The target is the putative exodeoxyribonuclease 8 PDDEXK-like domain-containing protein.

Target sequence: MITLLNGDYWGKEEILVQMESDEFYYGHLNKNALSSSSLKTLLKSPKSYRYIMKYGNNLDTPALRQGKLFHWMVLEPHKIDKIHFIDVASKTNKLYKEALTSHDEVYLEKEKMEAERLTDALLRNEAALKLLNKSEFEVPAIEMIQGFAVRGKADILKGDHLIDLKTSNELSTFRYSAEKYGYDLQAYIYKNLFKASKVTFLVIDKGSCDIGIFEASDEFIERGKDKFRQGIDLYKYFFVEDNDIDQYVMRGIL

Starting minibinder: MDIDEFLKFFESILDNDEDDEIIEEILERFIEEFRGDENFKLGKNYIRFLLIKSGRIKEFKHILER

Predicted starting complex, target first:
């Protein structure tokens, strides 16, 4: 049984059926279940979390667009069918703005070509293909973790082996990116959501197209568990107990 | 012919810019022969990628939704 953040009560089989819908998964559950993304925001700033839950997140950076197209091309290419690609140099072009009035999703042709370059390189690599073979893609899950509903979607699920698809500006520094972007928190959450025995990051270097394969150690996942506990403590204090968010202070030792 | 050999064959047919009727027949055969294959979903995704890259996805997406 799943109790959502708004107090709604769901049978687990019932909610998993609804989660197959993008409207339910990304729309309804965005406010009503915690995620790796929402907990990262909360750990950064409870005020930022409150703002995003109230007003949404309209971030549309080149890096986010590139990552989204790449994920779609590799994992859900049927979603590319619905995208209008326009051959202009930037999103400030009036032809781009006009296309937005008649199409749900508009991307630049150069963004398509870059995603194609990354996807082609990934799918030509034998080690990457071994991770993709005999796998399910974009698998949703939800669990009660430490008393709260937590959702996630596995990029690649190969039995009990969870594989998450990433891009990187430089493979040799991926360890620092993993810490910066909270991949330890993500790995902990996903290991629990999917009962995974192993969590692997499948990474492509955006410059060289080199492939990296990095496994989450027990220590990495333990650091993620600690971040999860901290995020839950913040959520309880400011959003369940309704304490004054203006009094939040980040403390630490350097 | 296994699924990997079929996919290479399909790629070569696209590289030769064969007409839509031939592509459609080949895609229907893929669906029929490989629906039970463990790599059917990955194979379908690869076919979609090839059609997207060649600019021919719009003509055949309905077959791939089966």
């Amino acid at each position: 049984m799943i109790t959502l953040l708004n107090g709604d009560y769901w049978g687990k089989e019932e909610i998993l059926v609804q989660m197959e819908s993008d409207e339910f998964y990304y729309g309804h559950l965005n406010k009503n279940a915690l995620s790796s993304s929402s907990l990262k925001t909360l750990l950064k700033s409870p005020k930022s979390y409150r703002y995003i839950m109230k007003y949404g997140n309209n971030l549309d950076t080149p890096a986010l667009r590139q990552g989204k197209l790449f994920h779609w091309m590799v994992l859900e290419p049927h979603k590319i069918d619905k995208i209008h690609f326009i051959d202009v140099a930037s999103k400030t072009n009036k032809l781009y703005k006009e296309a937005l009035t008649s199409h749900d999703e508009v991307y630049l042709e150069k963004e398509k070509m870059e995603a194609e370059r990354l996807t082609d390189a990934l799918l030509r690599n034998e080690a990457a293909l071994k991770l993709l073979n005999k796998s399910e893609f974009e698998v949703p899950a939800i669990e009660m973790i430490q008393g709260f509903a937590v959702r996630g979607k596995a990029d690649i699920l190969k039995g009990d082996h969870l594989i998450d698809l990433k891009t990187s500006n430089e493979l040799s520094t991926f360890r620092y990116s993993a810490e910066k972007y909270g991949y330890d928190l993500q790995a902990y959450i996903y290991k629990n959501l999917f009962k995974a025995s192993k969590v692997t990051f499948l990474v492509i270097d955006k410059g060289s197209c080199d492939i990296g394969i990095f496994e989450a150690s027990d220590e990495f996942i333990e650091r993620g568990k600690d971040k999860f506990r901290q995020g839950i403590d913040l959520y309880k204090y400011f959003f369940v107990e309704d304490n004054d968010i203006d009094q939040y202070v980040m403390r630490g030792i350097l | 012919m296994d699924i990997d050999e079929f996919l290479k064959f399909f790629e070569s047919i696209l590289d030769n810019d064969e007409d839509d009727e031939i592509i459609e027949e080949i895609l229907e055969r893929f669906i029929e022969e490989f629906r039970g294959d463990e790599n059917f979903k990955l194979g379908k995704n690869y076919i979609r990628f090839l059609l997207i890259k060649s600019g021919r996805i719009k003509e055949f997406k309905h077959i791939l939704e089966r």

All structures and changes in binding described here were computed, not measured.

## Design 1: Y46F and I52K

Both substitutions fell in binder helix 3. Y46 rested against target L123, while I52 touched target I80 and hydrogen-bonded through its backbone to target K112. With the pair in place, predicted engagement was worse than for the starting design, which remained the running best. No reliable pose emerged, though a lysine near target K112 may have replaced a nonpolar contact with repulsion.

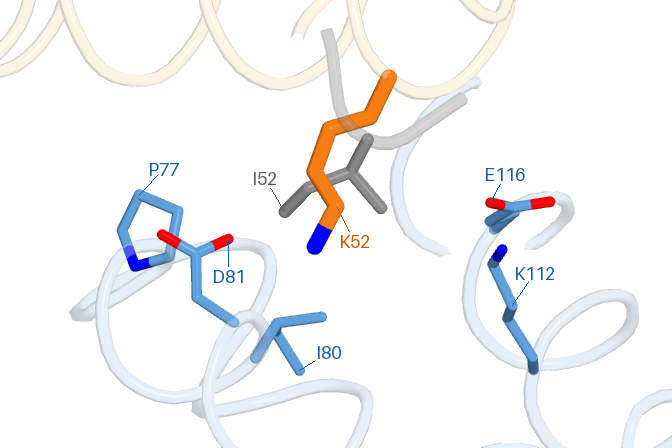
I52K near target P77, I80, D81, K112 and E116, with the old side chain gray, the new one orange and target residues blue. The close-ups each come from a single predicted structure, whose polar contacts are dashed; the text counts only contacts that most of the models share.

## Design 2: K61G

K61, in binder helix 4, lay against target D81. K61G likely made the binder neither tighter nor looser, and it was not kept. The pose shifted and the glycine held no steady contact, suggesting that this lysine contributed little in the starting design.

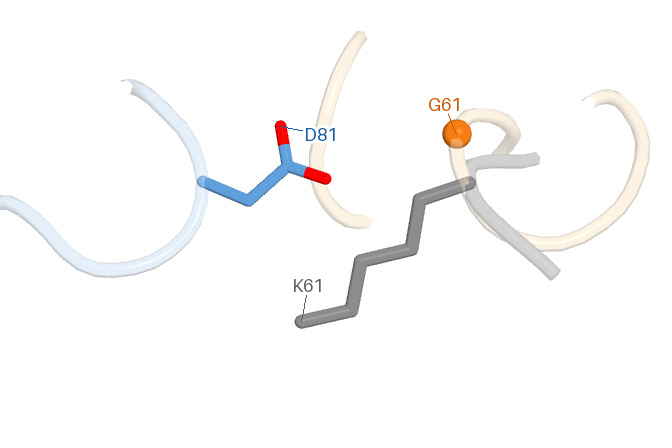
K61G beside target D81.

## Design 3: N45W and F49L

In binder helix 3, N45 hydrogen-bonded to the backbone of target L75 and touched P77, while F49 covered target E116, T119 and D120. This variant's engagement likely faded relative to the running best. It could not be placed with confidence. Losing the hydrogen bond, accommodating a bulky tryptophan or removing the phenyl ring could each have been responsible.

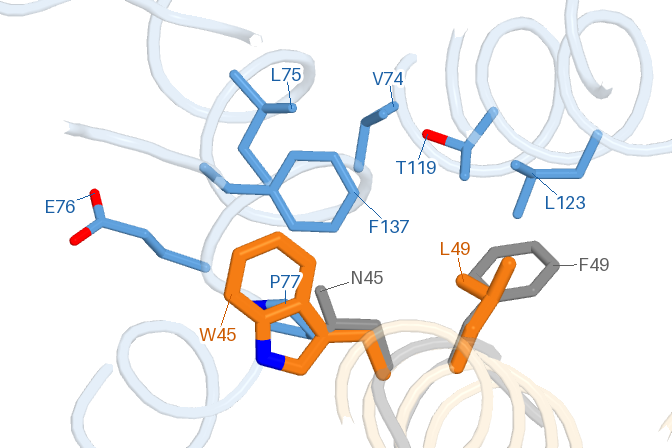
N45W and F49L laid onto the earlier pose, with target V74, L75, E76, P77, T119, L123 and F137.

## Design 4: E38D and K41E

The binder's loop residue E38 touched target K134, and K41 in helix 3 leaned on target F137. For predicted binding, the pair was neutral, leaving the running best unchanged. D38 now grazed target K112, E41 met target E116 near the like-charged D120, and binder K44 approached target R124. These different partners suggest that the binder had settled into another arrangement.

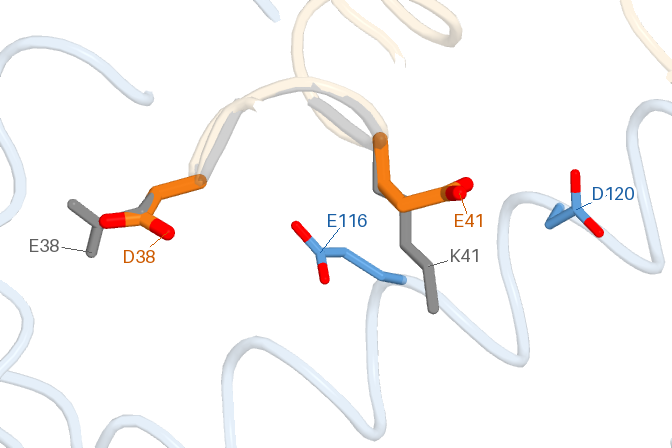
E38D and K41E with target E116 and D120, the old binder laid onto the new pose.

## Design 5: L42K and I52F

L42 in binder helix 3 nestled among target L132, N133 and F137, and I52 contacted target I80 and K112. The model suggested that these substitutions greatly hindered recognition compared with the running best. There was no dependable pose to inspect. Burying a charge at position 42 or crowding position 52 could explain the loss.

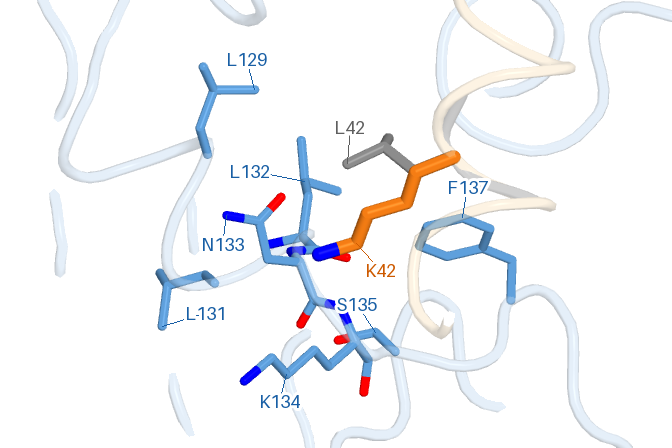
L42K laid onto the earlier pose, near target L129, L132, N133 and F137.

## Design 6: E32R and Y46I

E32 in binder helix 2 had no steady target contact, while Y46 sat on target L123. With E32R and Y46I in place, the target was predicted to be engaged far better, and this became the running best. I46 still touched L123, R32 found no steady partner, and in the shifted pose binder K41 gained a salt bridge to target E136. A compact aliphatic side chain may fit the target's leucine better than tyrosine, although neither substitution was tested alone.

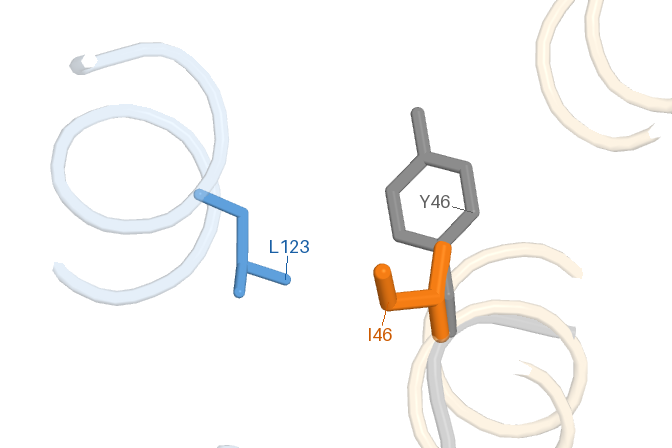
Y46I beside target L123.

## Design 7: I46N

The binder's newly installed I46 lay against target L123. I46N likely made it a looser binder than the running best. The pose changed, and N46 touched target P77 instead. Asparagine is close to isoleucine in size but polar, so this single substitution suggests that nonpolar contact with L123 helped hold the binder in place.

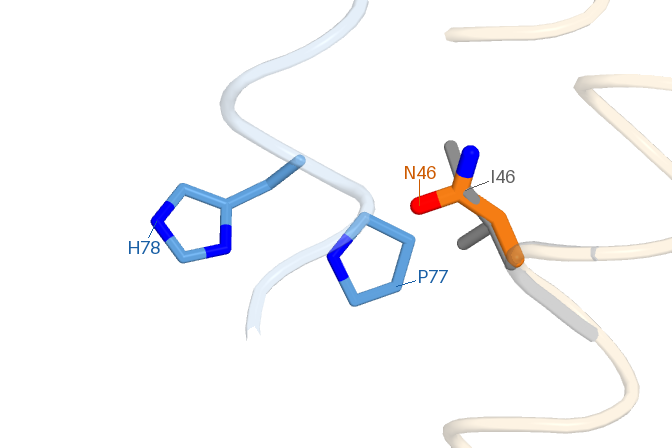
I46N with target P77 and H78, the old binder laid onto the new pose.

## Design 8: R48W

R48 in binder helix 3 lay across target P77 and H78 and formed a salt bridge with target D81. The R48W variant's engagement likely intensified, making it the running best. W48 kept the P77 and H78 contacts, binder I52 reached target P77, and target D81 gained a contact from binder I57 and a salt bridge from binder K61. The flat indole probably suited the proline and histidine rings, while helix 4 took over the charge pairing.

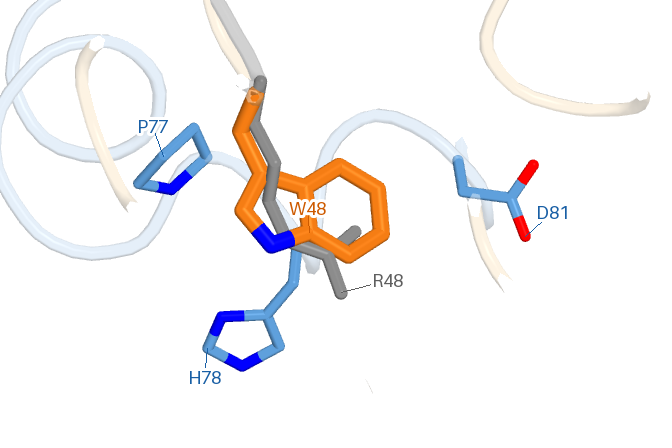
R48W with target P77, H78 and D81.

## Design 9: F49L and I57W

Binder F49 now spanned target M73, E116, T119, D120 and L123, and I57 in helix 4 touched target D81. For modelled binding, the pair was detrimental and was dropped. L49 retained only T119, and binder I46 lost target L123. W57 added a hydrogen bond to D81 and binder K53 settled against target D120, but these gains apparently could not replace the phenyl ring's broad coverage.

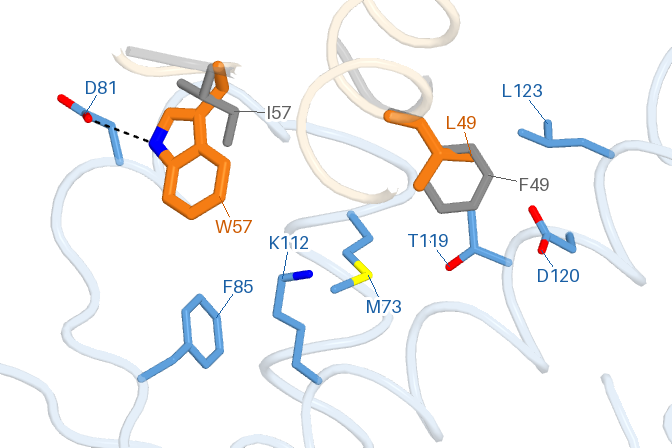
F49L and I57W with target M73, D81, F85, K112, T119, D120 and L123.

## Design 10: I46F and I52Q

Binder I46 touched target L123, and I52 occupied a nonpolar patch of target M73, P77 and I80. The model suggested that the substitutions severely hindered recognition relative to the running best. F46 kept L123, while Q52 touched target I80 and K112 and hydrogen-bonded to E116. Binder N45 and W48 gained hydrogen bonds to the target backbone, but K41 lost target E136 and F49 lost target M73. The new polar bonds probably failed to repay the disturbed packing and lost salt bridge.

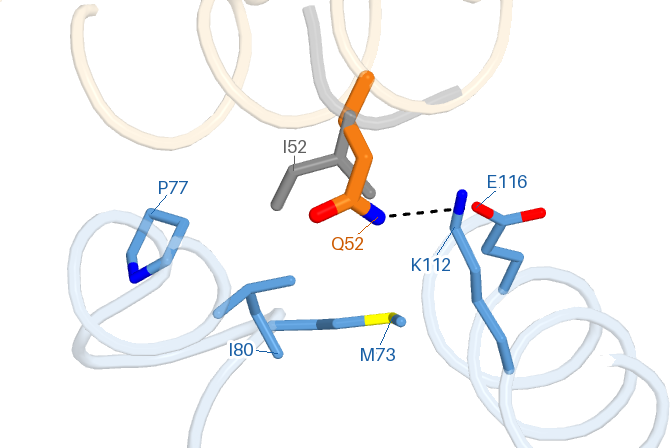
I52Q among target M73, P77, I80, K112 and E116.

## Design 11: F34Y and W48R

F34 in binder helix 2 made no lasting target contact, while W48 covered target P77 and H78. With both replaced, computed engagement was worse than for the running best. R48 recovered its salt bridge to target D81, but the contacts that binder I52, I57 and K61 had gained in design 8 vanished, and binder E11 neared the like-charged target D120. That reversal points to the loss of tryptophan, although F34Y may have contributed.

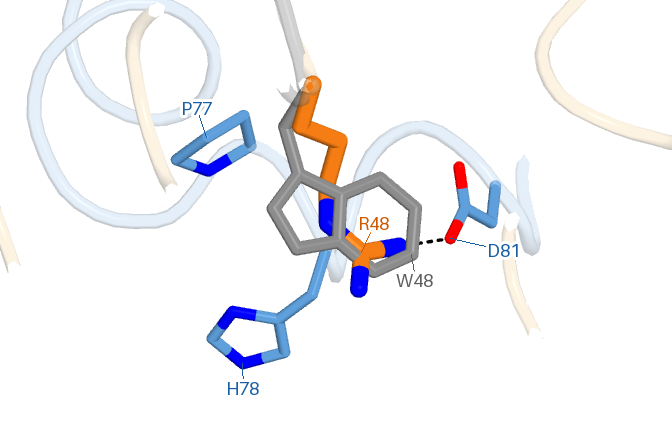
W48R with target P77, H78 and D81.

## Design 12: L42A and I52F

Binder L42 contacted target L132, N133 and F137, and I52 contacted target M73, P77 and I80. The pair likely made the binder much looser than the running best. A42 reached only F137. F52 lost P77 while adding target F85, K112 and E116, and binder K53 moved its packing from target E116 to D120. Alanine may have left a gap, or phenylalanine may have been too bulky despite its extra contacts.

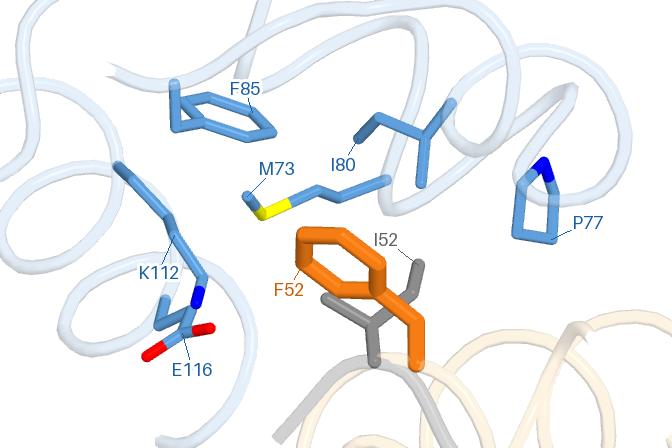
I52F among target M73, P77, I80, F85, K112 and E116.

## Design 13: E38D

In the binder's loop, E38 both touched target K134 and formed a salt bridge with it. The E38D variant's engagement likely remained steady, and the running best stood. The shorter aspartate kept the contact without the salt bridge, suggesting that this close pairing was dispensable.

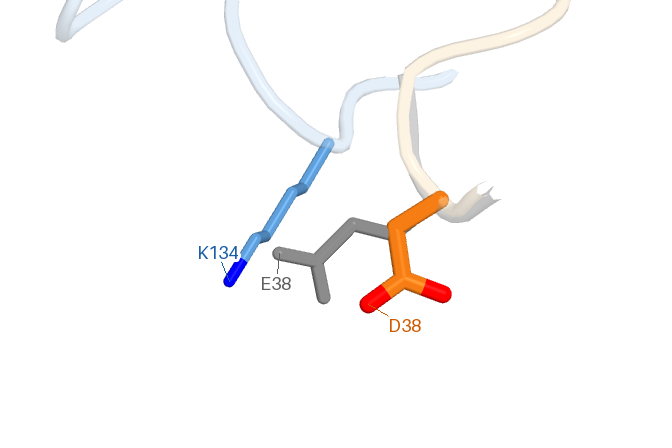
E38D beside target K134.

## Design 14: I46G and K53E

Binder I46 rested on target L123. K53, further along helix 3, touched target E116 and formed a salt bridge with D120, close to the target's positive R124. For predicted binding, the pair was strongly detrimental and was discarded. No trustworthy pose resulted. Glycine removes a nonpolar side chain and tends to destabilize helices, while glutamate would plausibly repel the target's E116 and D120.

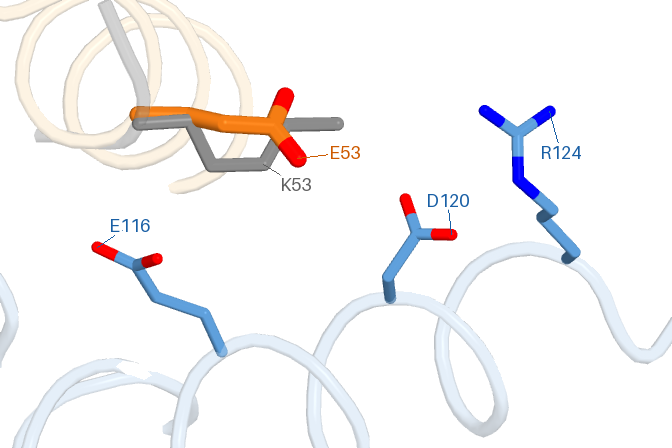
K53E laid onto the earlier pose, with target E116, D120 and R124.

## Design 15: D4F, E38D and I57V

D4 in binder helix 1 had no steady partner, E38 paired with target K134, and I57 touched target D81. The model suggested that the combination enhanced recognition, and it became the running best. F4 reached target L129, while D38 and V57 kept their neighbors, though the K134 salt bridge went. Binder N39 gained packing against K134, and K53 lost target E116. Since E38D alone was neutral, the added nonpolar contact at F4 is a plausible cause, but it was not separated from I57V.

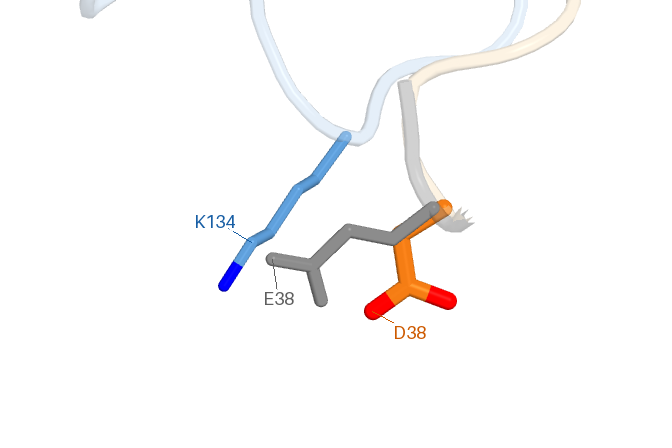
E38D next to target K134.

## Design 16: I13F and L27V

Neither I13 in binder helix 1 nor L27 in helix 2 steadily touched the target. With both substitutions in place, the target was predicted to be engaged about as well as by the running best, and they were not kept. The new residues also stayed off the interface, which probably explains the indifference.

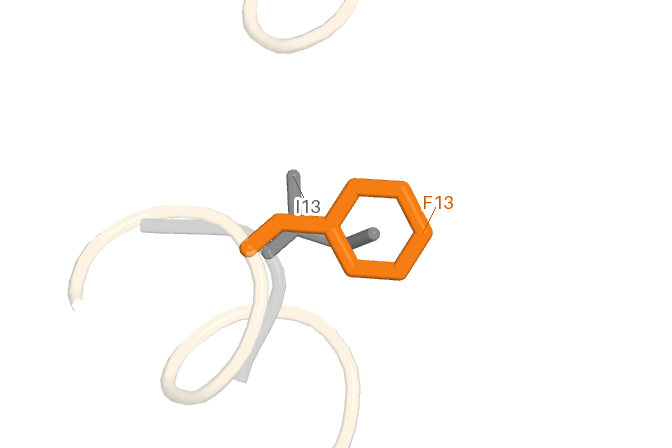
I13F, with no target residue close enough to draw.

## Design 17: K41I

Binder K41 lay against target E136 and F137, forming a salt bridge with the former. K41I likely left the binder neither tighter nor looser, so the running best kept its lysine. I41 touched only F137. Nonpolar contact with that ring may have offset the lost bridge, or the bridge may have been worth little.

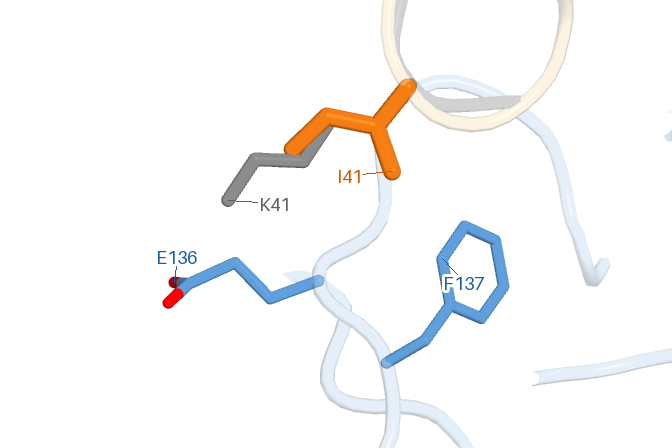
K41I with target E136 and F137.

## Design 18: D38R

The binder's loop residue D38 sat against target K134. The D38R variant's engagement likely faded sharply relative to the running best. R38 held no steady contact, the pose shifted, and binder N39 lost target N133. Because either acid was tolerated here, repulsion between arginine and K134 is a reasonable explanation.

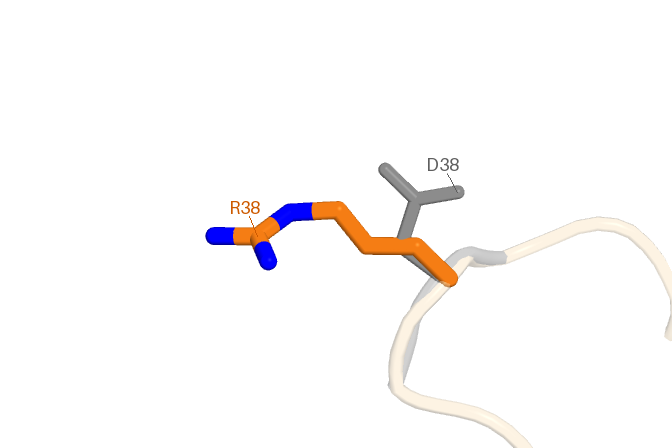
D38R, with the old binder laid onto the new pose and no target residue close enough to draw.

## The overall best and what the predictions favor

Design 15 was the overall best, carrying D4F, E32R, E38D, Y46I, R48W and I57V. It was predicted to bind far better than the start, with a confidently modelled interface.

Final sequence: MDIFEFLKFFESILDNDEDDEIIEEILERFIREFRGDDNFKLGKNIIWFLLIKSGRVKEFKHILER

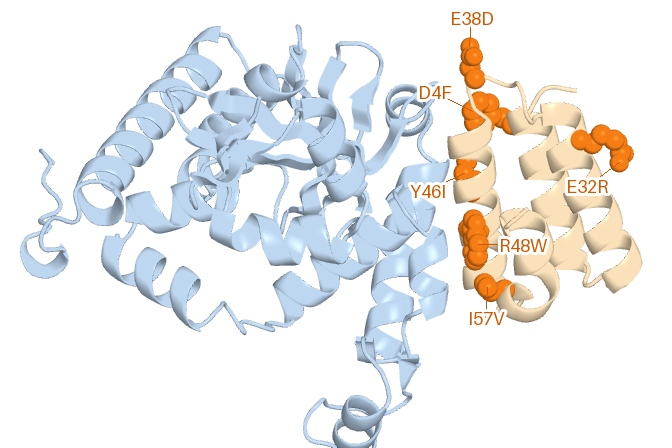
The final complex, with the target pale blue, the binder pale orange and side chains that differ from the start as orange spheres.

The predictions favor an interface carried by nonpolar side chains on binder helix 3. The clearest evidence supports isoleucine at 46 against target L123 and tryptophan at 48 over target P77 and H78. Paired substitutions also argue, less directly, for keeping binder L42 against target L132 and F137, F49 across the patch from target M73 to L123, and I52 on target P77 and I80.

Around that core, they favor binder N45 bonding to the backbone of target L75, a positive residue at 53 facing target D120, and an acid at 38 beside target K134. Binder F4 may usefully extend the interface to target L129, while positions 41 and 61 tolerated the changes tried. The clearest things to avoid are a positive charge at 38 and a small polar residue at 46. Every design that replaced the binder's L42, F49 or I52 was also predicted to bind worse, even when it gained hydrogen bonds or new contacts.